Engineer: What surface does the binder cover on this target, an acylphosphatase from Alphaproteobacteria? Our starting point is a nanobody.

Target: MKRVRAIIEGRVQGVWFRGWTVDEASKRGLDGWVRNRRDGSVEAVFAGDDGAVDEMLRACWQGPPAAQVSNVRAESVSEPVSAGFDQAPTA

Starting nanobody: QVQLQESGGGVVGPGGSLRLACAFSGRTSSIAYVAWFRQTPGEERDFVAAIRWRTGTPSYGDFVEGRFTITRDNAKNTVNLQMNFLKPEDTADYYCAAIAETGSALRIAYWGQGTQVTVSS

Modelled complex:
């Protein structure tokens, strides 16, 4: 079990990224959230099985079809997350 | 192979409504999602709404602000975008797209030709 915060950079807003993330993380049984950031990046927290988190991070490098991902940064975090995977308000 | 035909675009005053439709023909068994995008001249296409093909679960771009509703009509094999409270900023070419799974990835397999929505200023 692990929990990571990811910052996804590139052309990643306005391209269905958050909706795609909710669906893909939920399919993998991950808890957490995804949100847009005012600097143009997408931020997510993924919590769950180590392998499922790693697969999700790899998927973020591709993103939804309209996205152009230039970077994915991830770091371990300890903040609690609720069960389920949802969008969070823009920060 | 899937063919897409958009319809329902037109000219409307501010605060008005339009209903866009995306009609599908051919084999739809590989479609995972259908999405609407919009584009103004000189800009990239912006995400408007998506619907999961099997479940009808929708998602929306931030600028929609509850004004648009995406639905699937199984009987007519169409996806509709009901657009209410239209603003001049909503003026654009609207495209539907069929999104398919290729292995574990999603790709836009087909684009429609687009339908113009003009909200008079």

Analyst: It covers a patch of loops and helices, with hydrophobic side chains among charged ones. All structures and binding outcomes here are computer predictions, not measurements. Numbering runs sequentially along each chain, without an antibody scheme.

The target's Trp16 lies against the binder's Tyr33, Phe47, Ala50, Ile99 and Leu106, and target Pro65 against binder Leu106 and Ile108. Salt bridges reach the target's Arg11, Arg18, Asp23 and Lys27. Each mutant is compared with the parent, the best design so far.

Engineer: Classify the effect on binding of Ala100→Val with Ala105→Tyr, both in CDR3.

Analyst: Increased, in the prediction, so this mutant becomes the parent. Position 100 has no stable target contact either way, and Tyr105 only grazes target Gln62, as alanine does. The binder's Glu101 even loses its salt bridge to target Lys27. The contacts don't explain the gain.

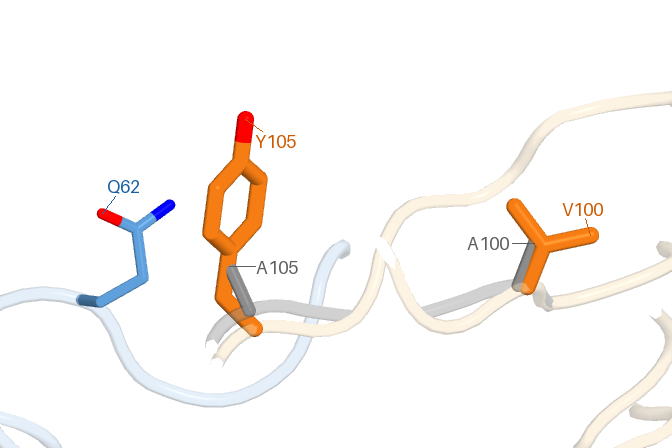
Ala105→Tyr and Ala100→Val are shown with target Gln62, with old side chains gray, new ones orange and target residues blue. Only one of the repeated predictions is pictured each time, with dashes for its possible hydrogen bonds; the description keeps to bonds found in a majority of the models.

Engineer: Would you expect Glu101→Asn with Arg107→His, in CDR3, to destabilise the complex?

Analyst: Yes, it is likely destabilised, and the parent stays. Before and after, position 101 just brushes target Lys27, and 107 brushes target Pro65. Removing two charges may matter at longer range, but no direct contact accounts for it.

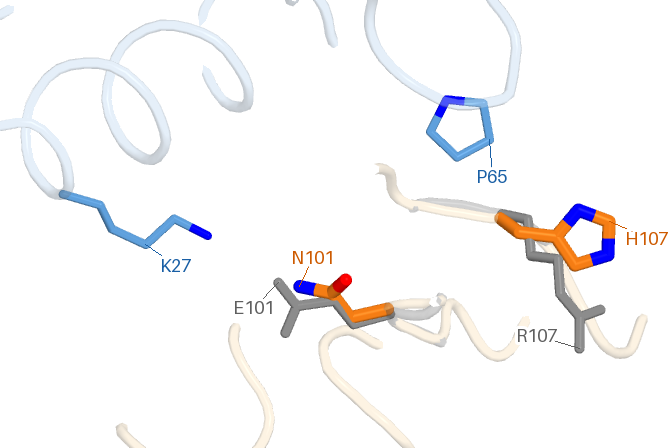
Arg107→His and Glu101→Asn are shown with target Lys27 and Pro65.

Engineer: How's binding affected by Ala50→Leu with Arg52→Lys, in CDR2?

Analyst: It isn't, really, as modelled, so neither is kept. Leucine rests against target Trp16 as alanine does, while lysine drops arginine's salt bridge to target Asp23. Binder Ser59 and Ile99 also lose contact with target Trp16. The larger hydrophobic side chain might offset these losses.

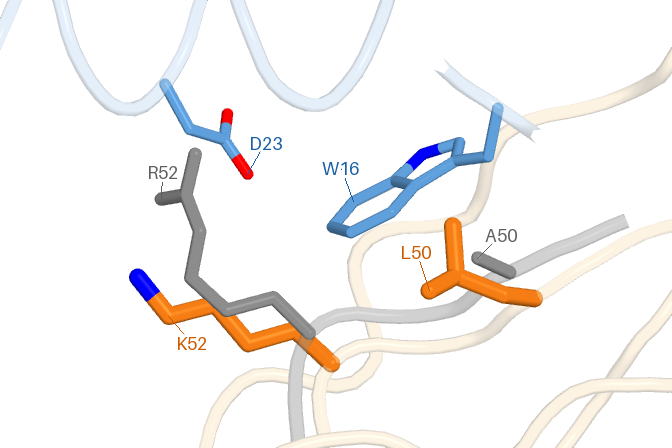
Ala50→Leu and Arg52→Lys are shown with target Trp16 and Asp23.

Engineer: With Ala50→Ser and Arg107→Asn, is binding increased, decreased or unchanged?

Analyst: Predicted to be decreased, so the parent stands. Ser50 adds a hydrogen bond to target Trp16, and Asn107 trades a light touch on target Pro65 for a backbone hydrogen bond to target Gln62. But the binder shifts. Despite some new contacts, its Leu106 leaves target Trp16 and Pro65, and its Ser59 loses a hydrogen bond to that tryptophan. The gains apparently don't repay the losses.

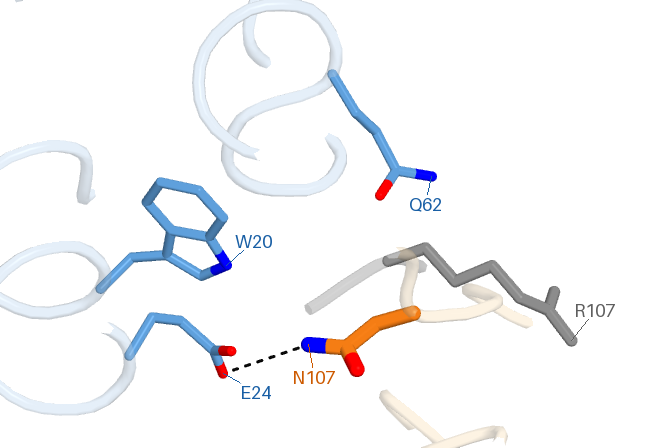
Arg107→Asn is shown with target Trp20, Glu24 and Gln62, the parent overlaid on the mutant's pose.

Engineer: Would Pro58→Ala in CDR2, with Arg107→Ala, destabilise the complex?

Analyst: Yes, likely severely, and both are dropped. In the parent, Pro58 has no lasting target contact and Arg107 only skims target Pro65. The mutant cannot be placed reliably, so there are no new contacts to interpret. Proline restricts the backbone and might support CDR2's shape.

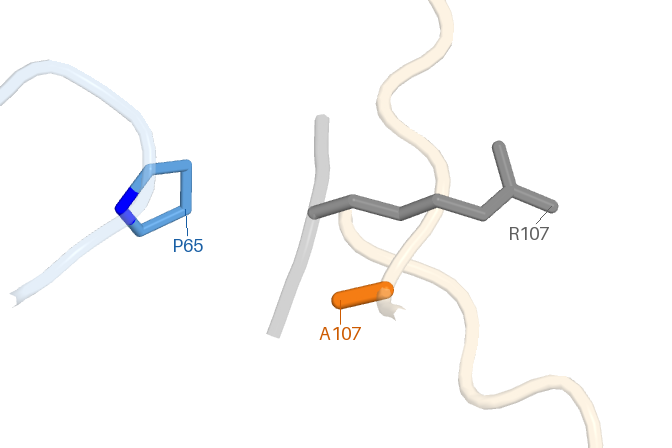
Arg107→Ala is shown with target Pro65, the mutant overlaid on the parent's pose.

Engineer: How's binding affected by Arg52→Asn with Trp53→Met, in CDR2?

Analyst: Positively, by the prediction, and both carry forward. Asn52 hydrogen-bonds to target Asp23 in place of the salt bridge, while position 53 stays off the target. Binder Glu101 regains its bridge to target Lys27, and binder Ile99 picks up target Pro65. A neutral amide may suit a helix that carries both charges, satisfying the aspartate without repelling the lysine, though Met53 could contribute too.

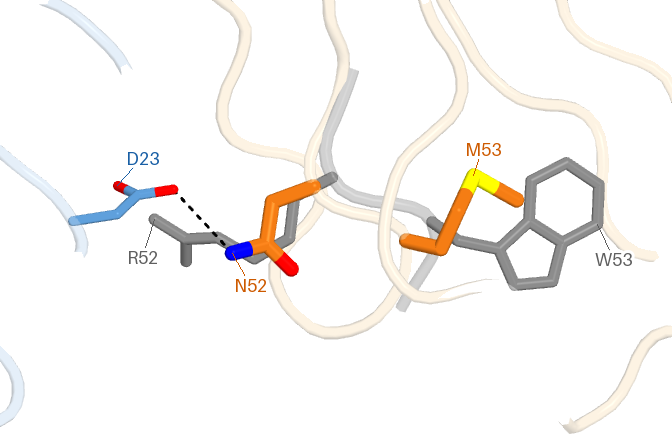
Arg52→Asn and Trp53→Met are shown with target Asp23.

Engineer: Classify the effect of Ile99→Tyr with Leu106→Ile, in CDR3.

Analyst: Predicted binding is greatly decreased, and the parent stays. Both original side chains nestle against target Trp16 and Pro65, whereas the mutant has no trustworthy placement. A bulky tyrosine may not fit there, but the two replacements can't be separated.

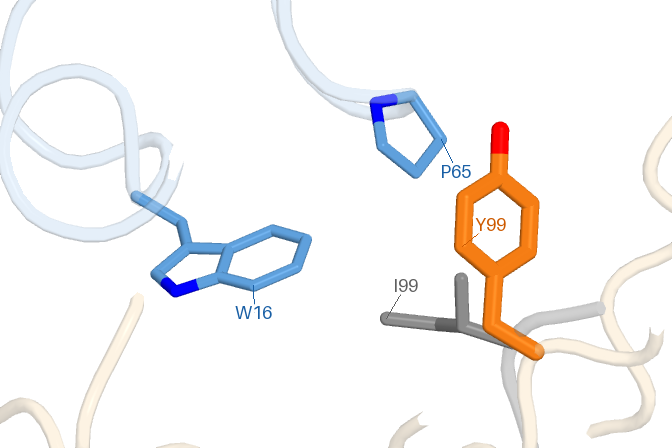
Ile99→Tyr is shown with target Trp16 and Pro65, the mutant overlaid on the parent's pose.

Engineer: Would you expect Leu106→Ala with Ile108→Val, also in CDR3, to destabilise the complex?

Analyst: Yes, it likely does, so neither is kept. Both positions leave target Pro65, and 106 also leaves target Trp16. The smaller side chains merely graze target Gln62. The binder shifts, its Tyr33 moving a hydrogen bond from target Asp23 to Glu24. Lost hydrophobic contact is a possible cause.

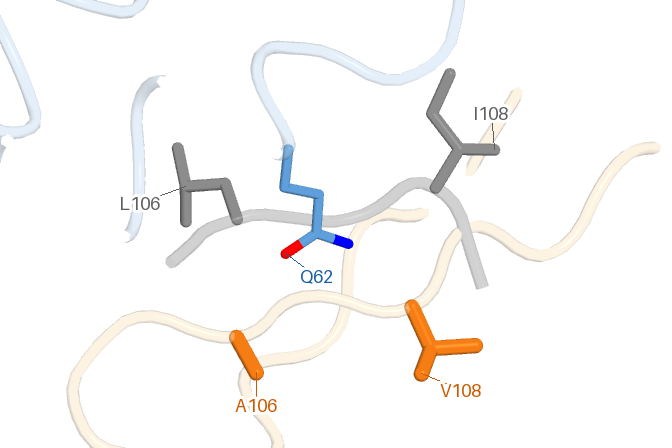
Leu106→Ala and Ile108→Val are shown with target Gln62, the parent overlaid on the mutant's pose.

Engineer: How's binding affected by Leu106→Asp with Ile108→Tyr?

Analyst: Negatively, as computed, and the parent remains. Again both positions give up their packing for a faint touch on target Gln62, and the binder moves. Its Glu44 also loses a salt bridge to target Arg11. Extra bulk at 108 doesn't preserve isoleucine's contact here.

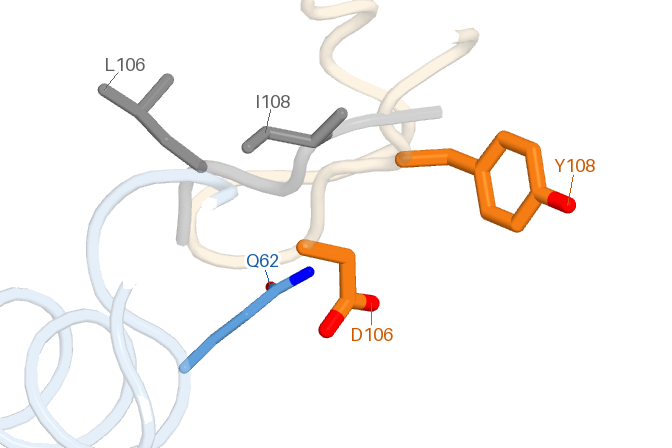
Leu106→Asp and Ile108→Tyr are shown with target Gln62, the parent overlaid on the mutant's pose.

Engineer: Does Thr57→Ser in CDR2, with Leu106→Ser, leave binding increased, decreased or unchanged?

Analyst: Increased, the prediction says, making this the parent. Position 57 makes no steady contact either way. Ser106 leaves target Trp16 and Pro65 and just brushes target Gln62. The binder resettles: its Ala35 meets target Trp16, its Tyr33 switches to target Glu24, and its Asn52 loses the hydrogen bond to target Asp23.

So the leucine is dispensable. Unlike the previous two mutants, this one keeps Ile108, which may matter, as may serine's small, neutral, polar side chain.

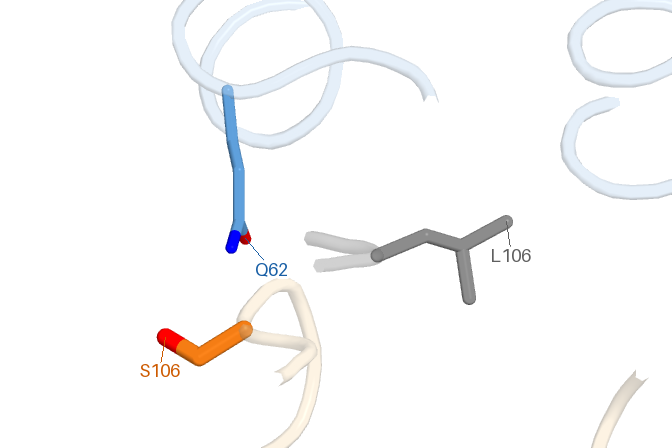
Leu106→Ser is shown with target Gln62, the earlier binder overlaid on the mutant's pose.

Engineer: Would Arg54→Glu in CDR2, with Tyr105→Ala, destabilise the complex?

Analyst: No, it is likely stabilised, and both carry forward. Arg54 sits near target Lys27, positive against positive. Glutamate scarcely reaches that lysine but plausibly relieves the repulsion. Tyr105 by now lies against target Glu55, Arg58 and Ala59, and alanine keeps only the last. Binder Asn52 also recovers its hydrogen bond to target Asp23. Better charge matching is a reasonable inference, though neither replacement is isolated.

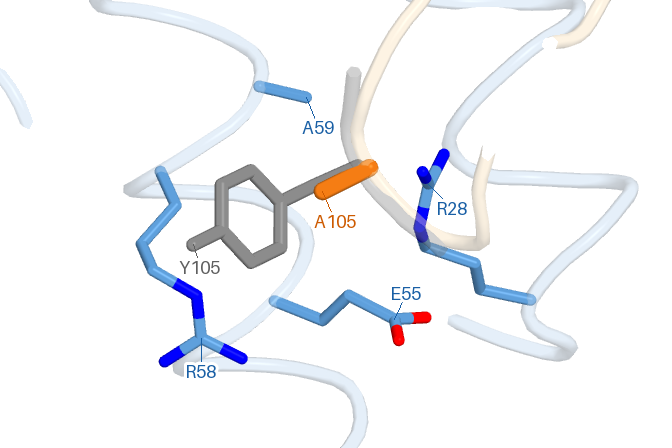
Tyr105→Ala is shown with target Arg28, Glu55, Arg58 and Ala59.

Engineer: How's binding affected by Ser104→Phe with Arg107→Lys, in CDR3?

Analyst: Negatively, in the model, so the parent stays. Ser104 has a backbone hydrogen bond to target Arg28, while phenylalanine finds no stable contact. Arg107 now makes a salt bridge to target Glu24 and a backbone hydrogen bond to target Gln62, close to the target's like-charged Lys27 and Arg28. Lysine keeps all of that, which points tentatively to position 104.

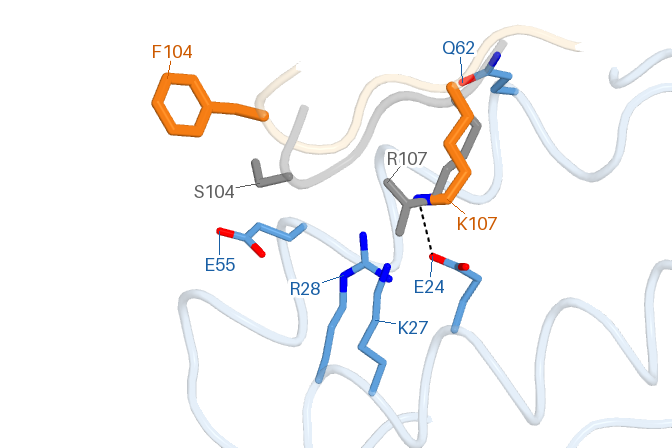
Arg107→Lys and Ser104→Phe are shown with target Glu24, Lys27, Arg28, Glu55 and Gln62.

Engineer: Classify the effect of Ala50→Leu with Ala105→Val.

Analyst: Expected binding is sharply decreased, and neither is kept. The parent's alanines sit against target Trp16 and Ala59 respectively, and the mutant's position is too uncertain to read. Branched side chains may crowd these spots. Leu50 is tolerated alongside Lys52 earlier, so the trouble could be Val105 or a tighter fit since the binder's shift.

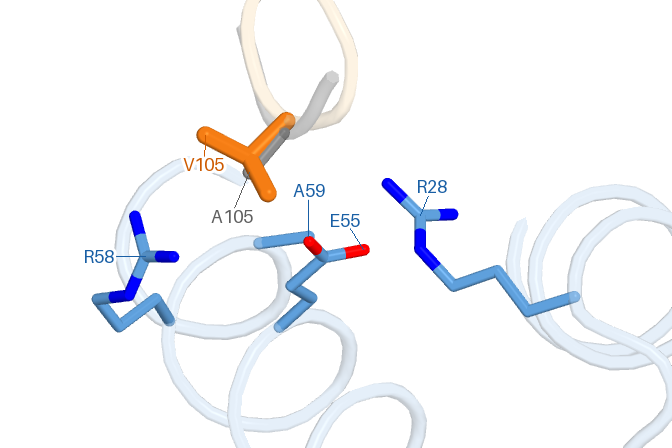
Ala105→Val is shown with target Arg28, Glu55, Arg58 and Ala59, the mutant overlaid on the parent's pose.

Engineer: Would you expect Ala50→Leu with Arg107→Gln to destabilise the complex?

Analyst: Yes, likely by a lot, so the parent holds. Leu50 still contacts target Trp16. Gln107 settles on target Pro65, giving up the links to target Glu24 and Gln62. Binder Tyr33 also leaves target Glu24 for Asp23, and binder Phe37 loses target Val15. A neutral amide cannot replace the salt bridge, which may explain part of the drop, but leucine could share the blame.

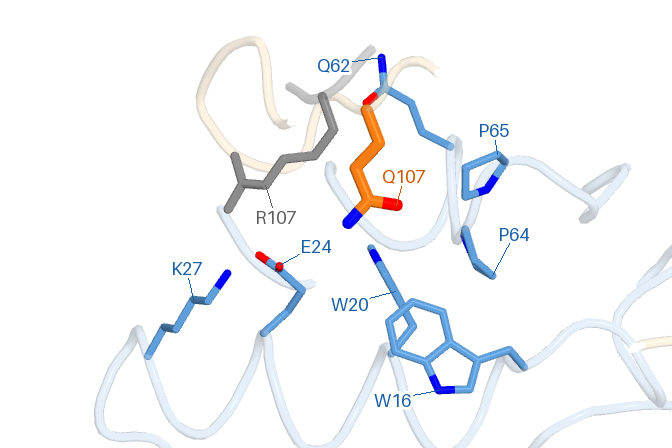
Arg107→Gln is shown with target residues including Trp16, Glu24, Gln62 and Pro65.

Engineer: How's binding affected by Ala32→Pro in CDR1, with Ser104→Pro?

Analyst: Very negatively, by the prediction, and both are dropped. Position 32 grazes target Lys27 either way. Pro104 keeps the backbone hydrogen bond to target Arg28 and adds contact with target Glu55. These contacts don't explain the loss, though the prolines may strain their loops.

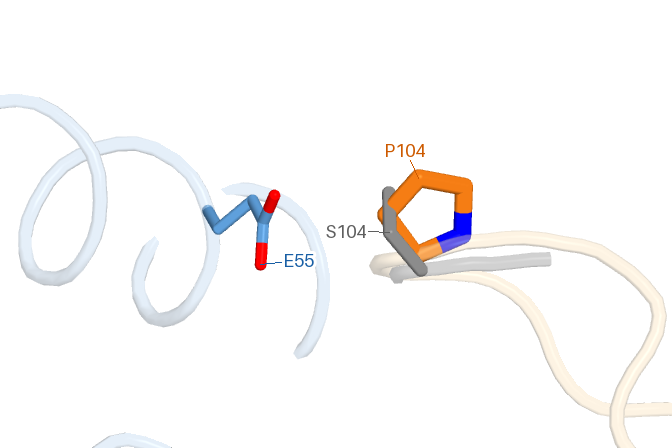
Ser104→Pro is shown with target Glu55.

Engineer: With Ser106→Asp and Ala109→Tyr, in CDR3, is binding increased, decreased or unchanged?

Analyst: Decreased, as modelled, so the parent stays. Tyr109 extends alanine's contact with target Pro65 to target Gln62 and Pro64, and hydrogen-bonds to the backbone of target Gly63. Asp106, like serine, only skims target Gln62. Both mutants carrying Asp106 fare worse, so an unpaired charge there may cost more than the added contacts return.

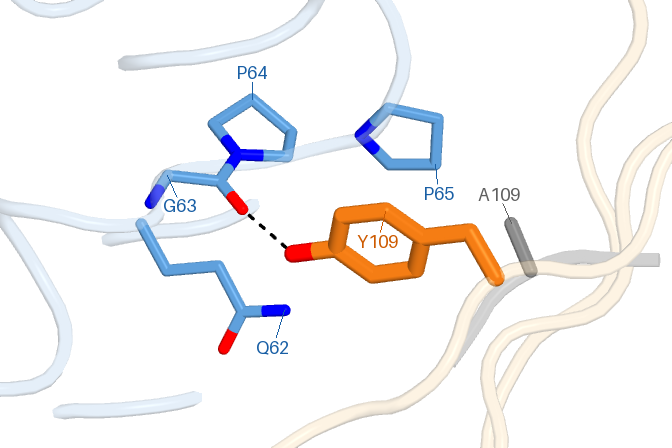
Ala109→Tyr is shown with target Gln62, Gly63, Pro64 and Pro65.

Engineer: Which design comes out best overall?

Analyst: The current parent, predicted to bind far better than the start, with a confidently modelled interface. It carries Arg52→Asn, Trp53→Met, Arg54→Glu, Thr57→Ser, Ala100→Val and Leu106→Ser, with position 105 back to alanine.

Final nanobody: QVQLQESGGGVVGPGGSLRLACAFSGRTSSIAYVAWFRQTPGEERDFVAAINMETGSPSYGDFVEGRFTITRDNAKNTVNLQMNFLKPEDTADYYCAAIVETGSASRIAYWGQGTQVTVSS

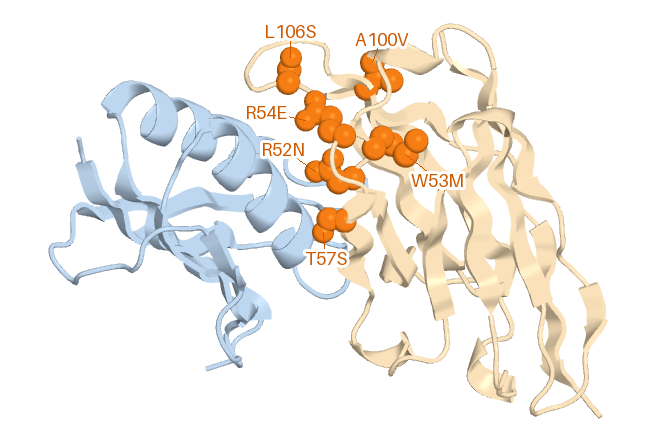
The whole final complex is shown with the target pale blue, the binder pale orange and side chains that differ from the start as orange spheres.

Engineer: What does this target want from a binder?

Analyst: The predictions favor hydrophobic cover for its loops. The binder's Tyr33, Phe47 and Ile99, with small Ala35 and Ala50, surround target Trp16. Its Phe37, Ile99, Ala109 and Trp111 meet target Pro65.

Around that core, they favor matched polar groups. Binder Asp46, Asp62 and Glu101 pair with target Arg11, Arg18 and Lys27 respectively. Binder Asn52 hydrogen-bonds to target Asp23, while binder Tyr33 and Arg107 engage target Glu24. In CDR3, small residues are favored at 104 to 106.

They argue against positive charge at binder 52 and 54, added bulk at 50 and 99, aspartate at 106, and the proline pair at 32 and 104. Every mutant that replaces Arg107 also fares worse. Since all replacements come in pairs, each single-position preference remains an inference.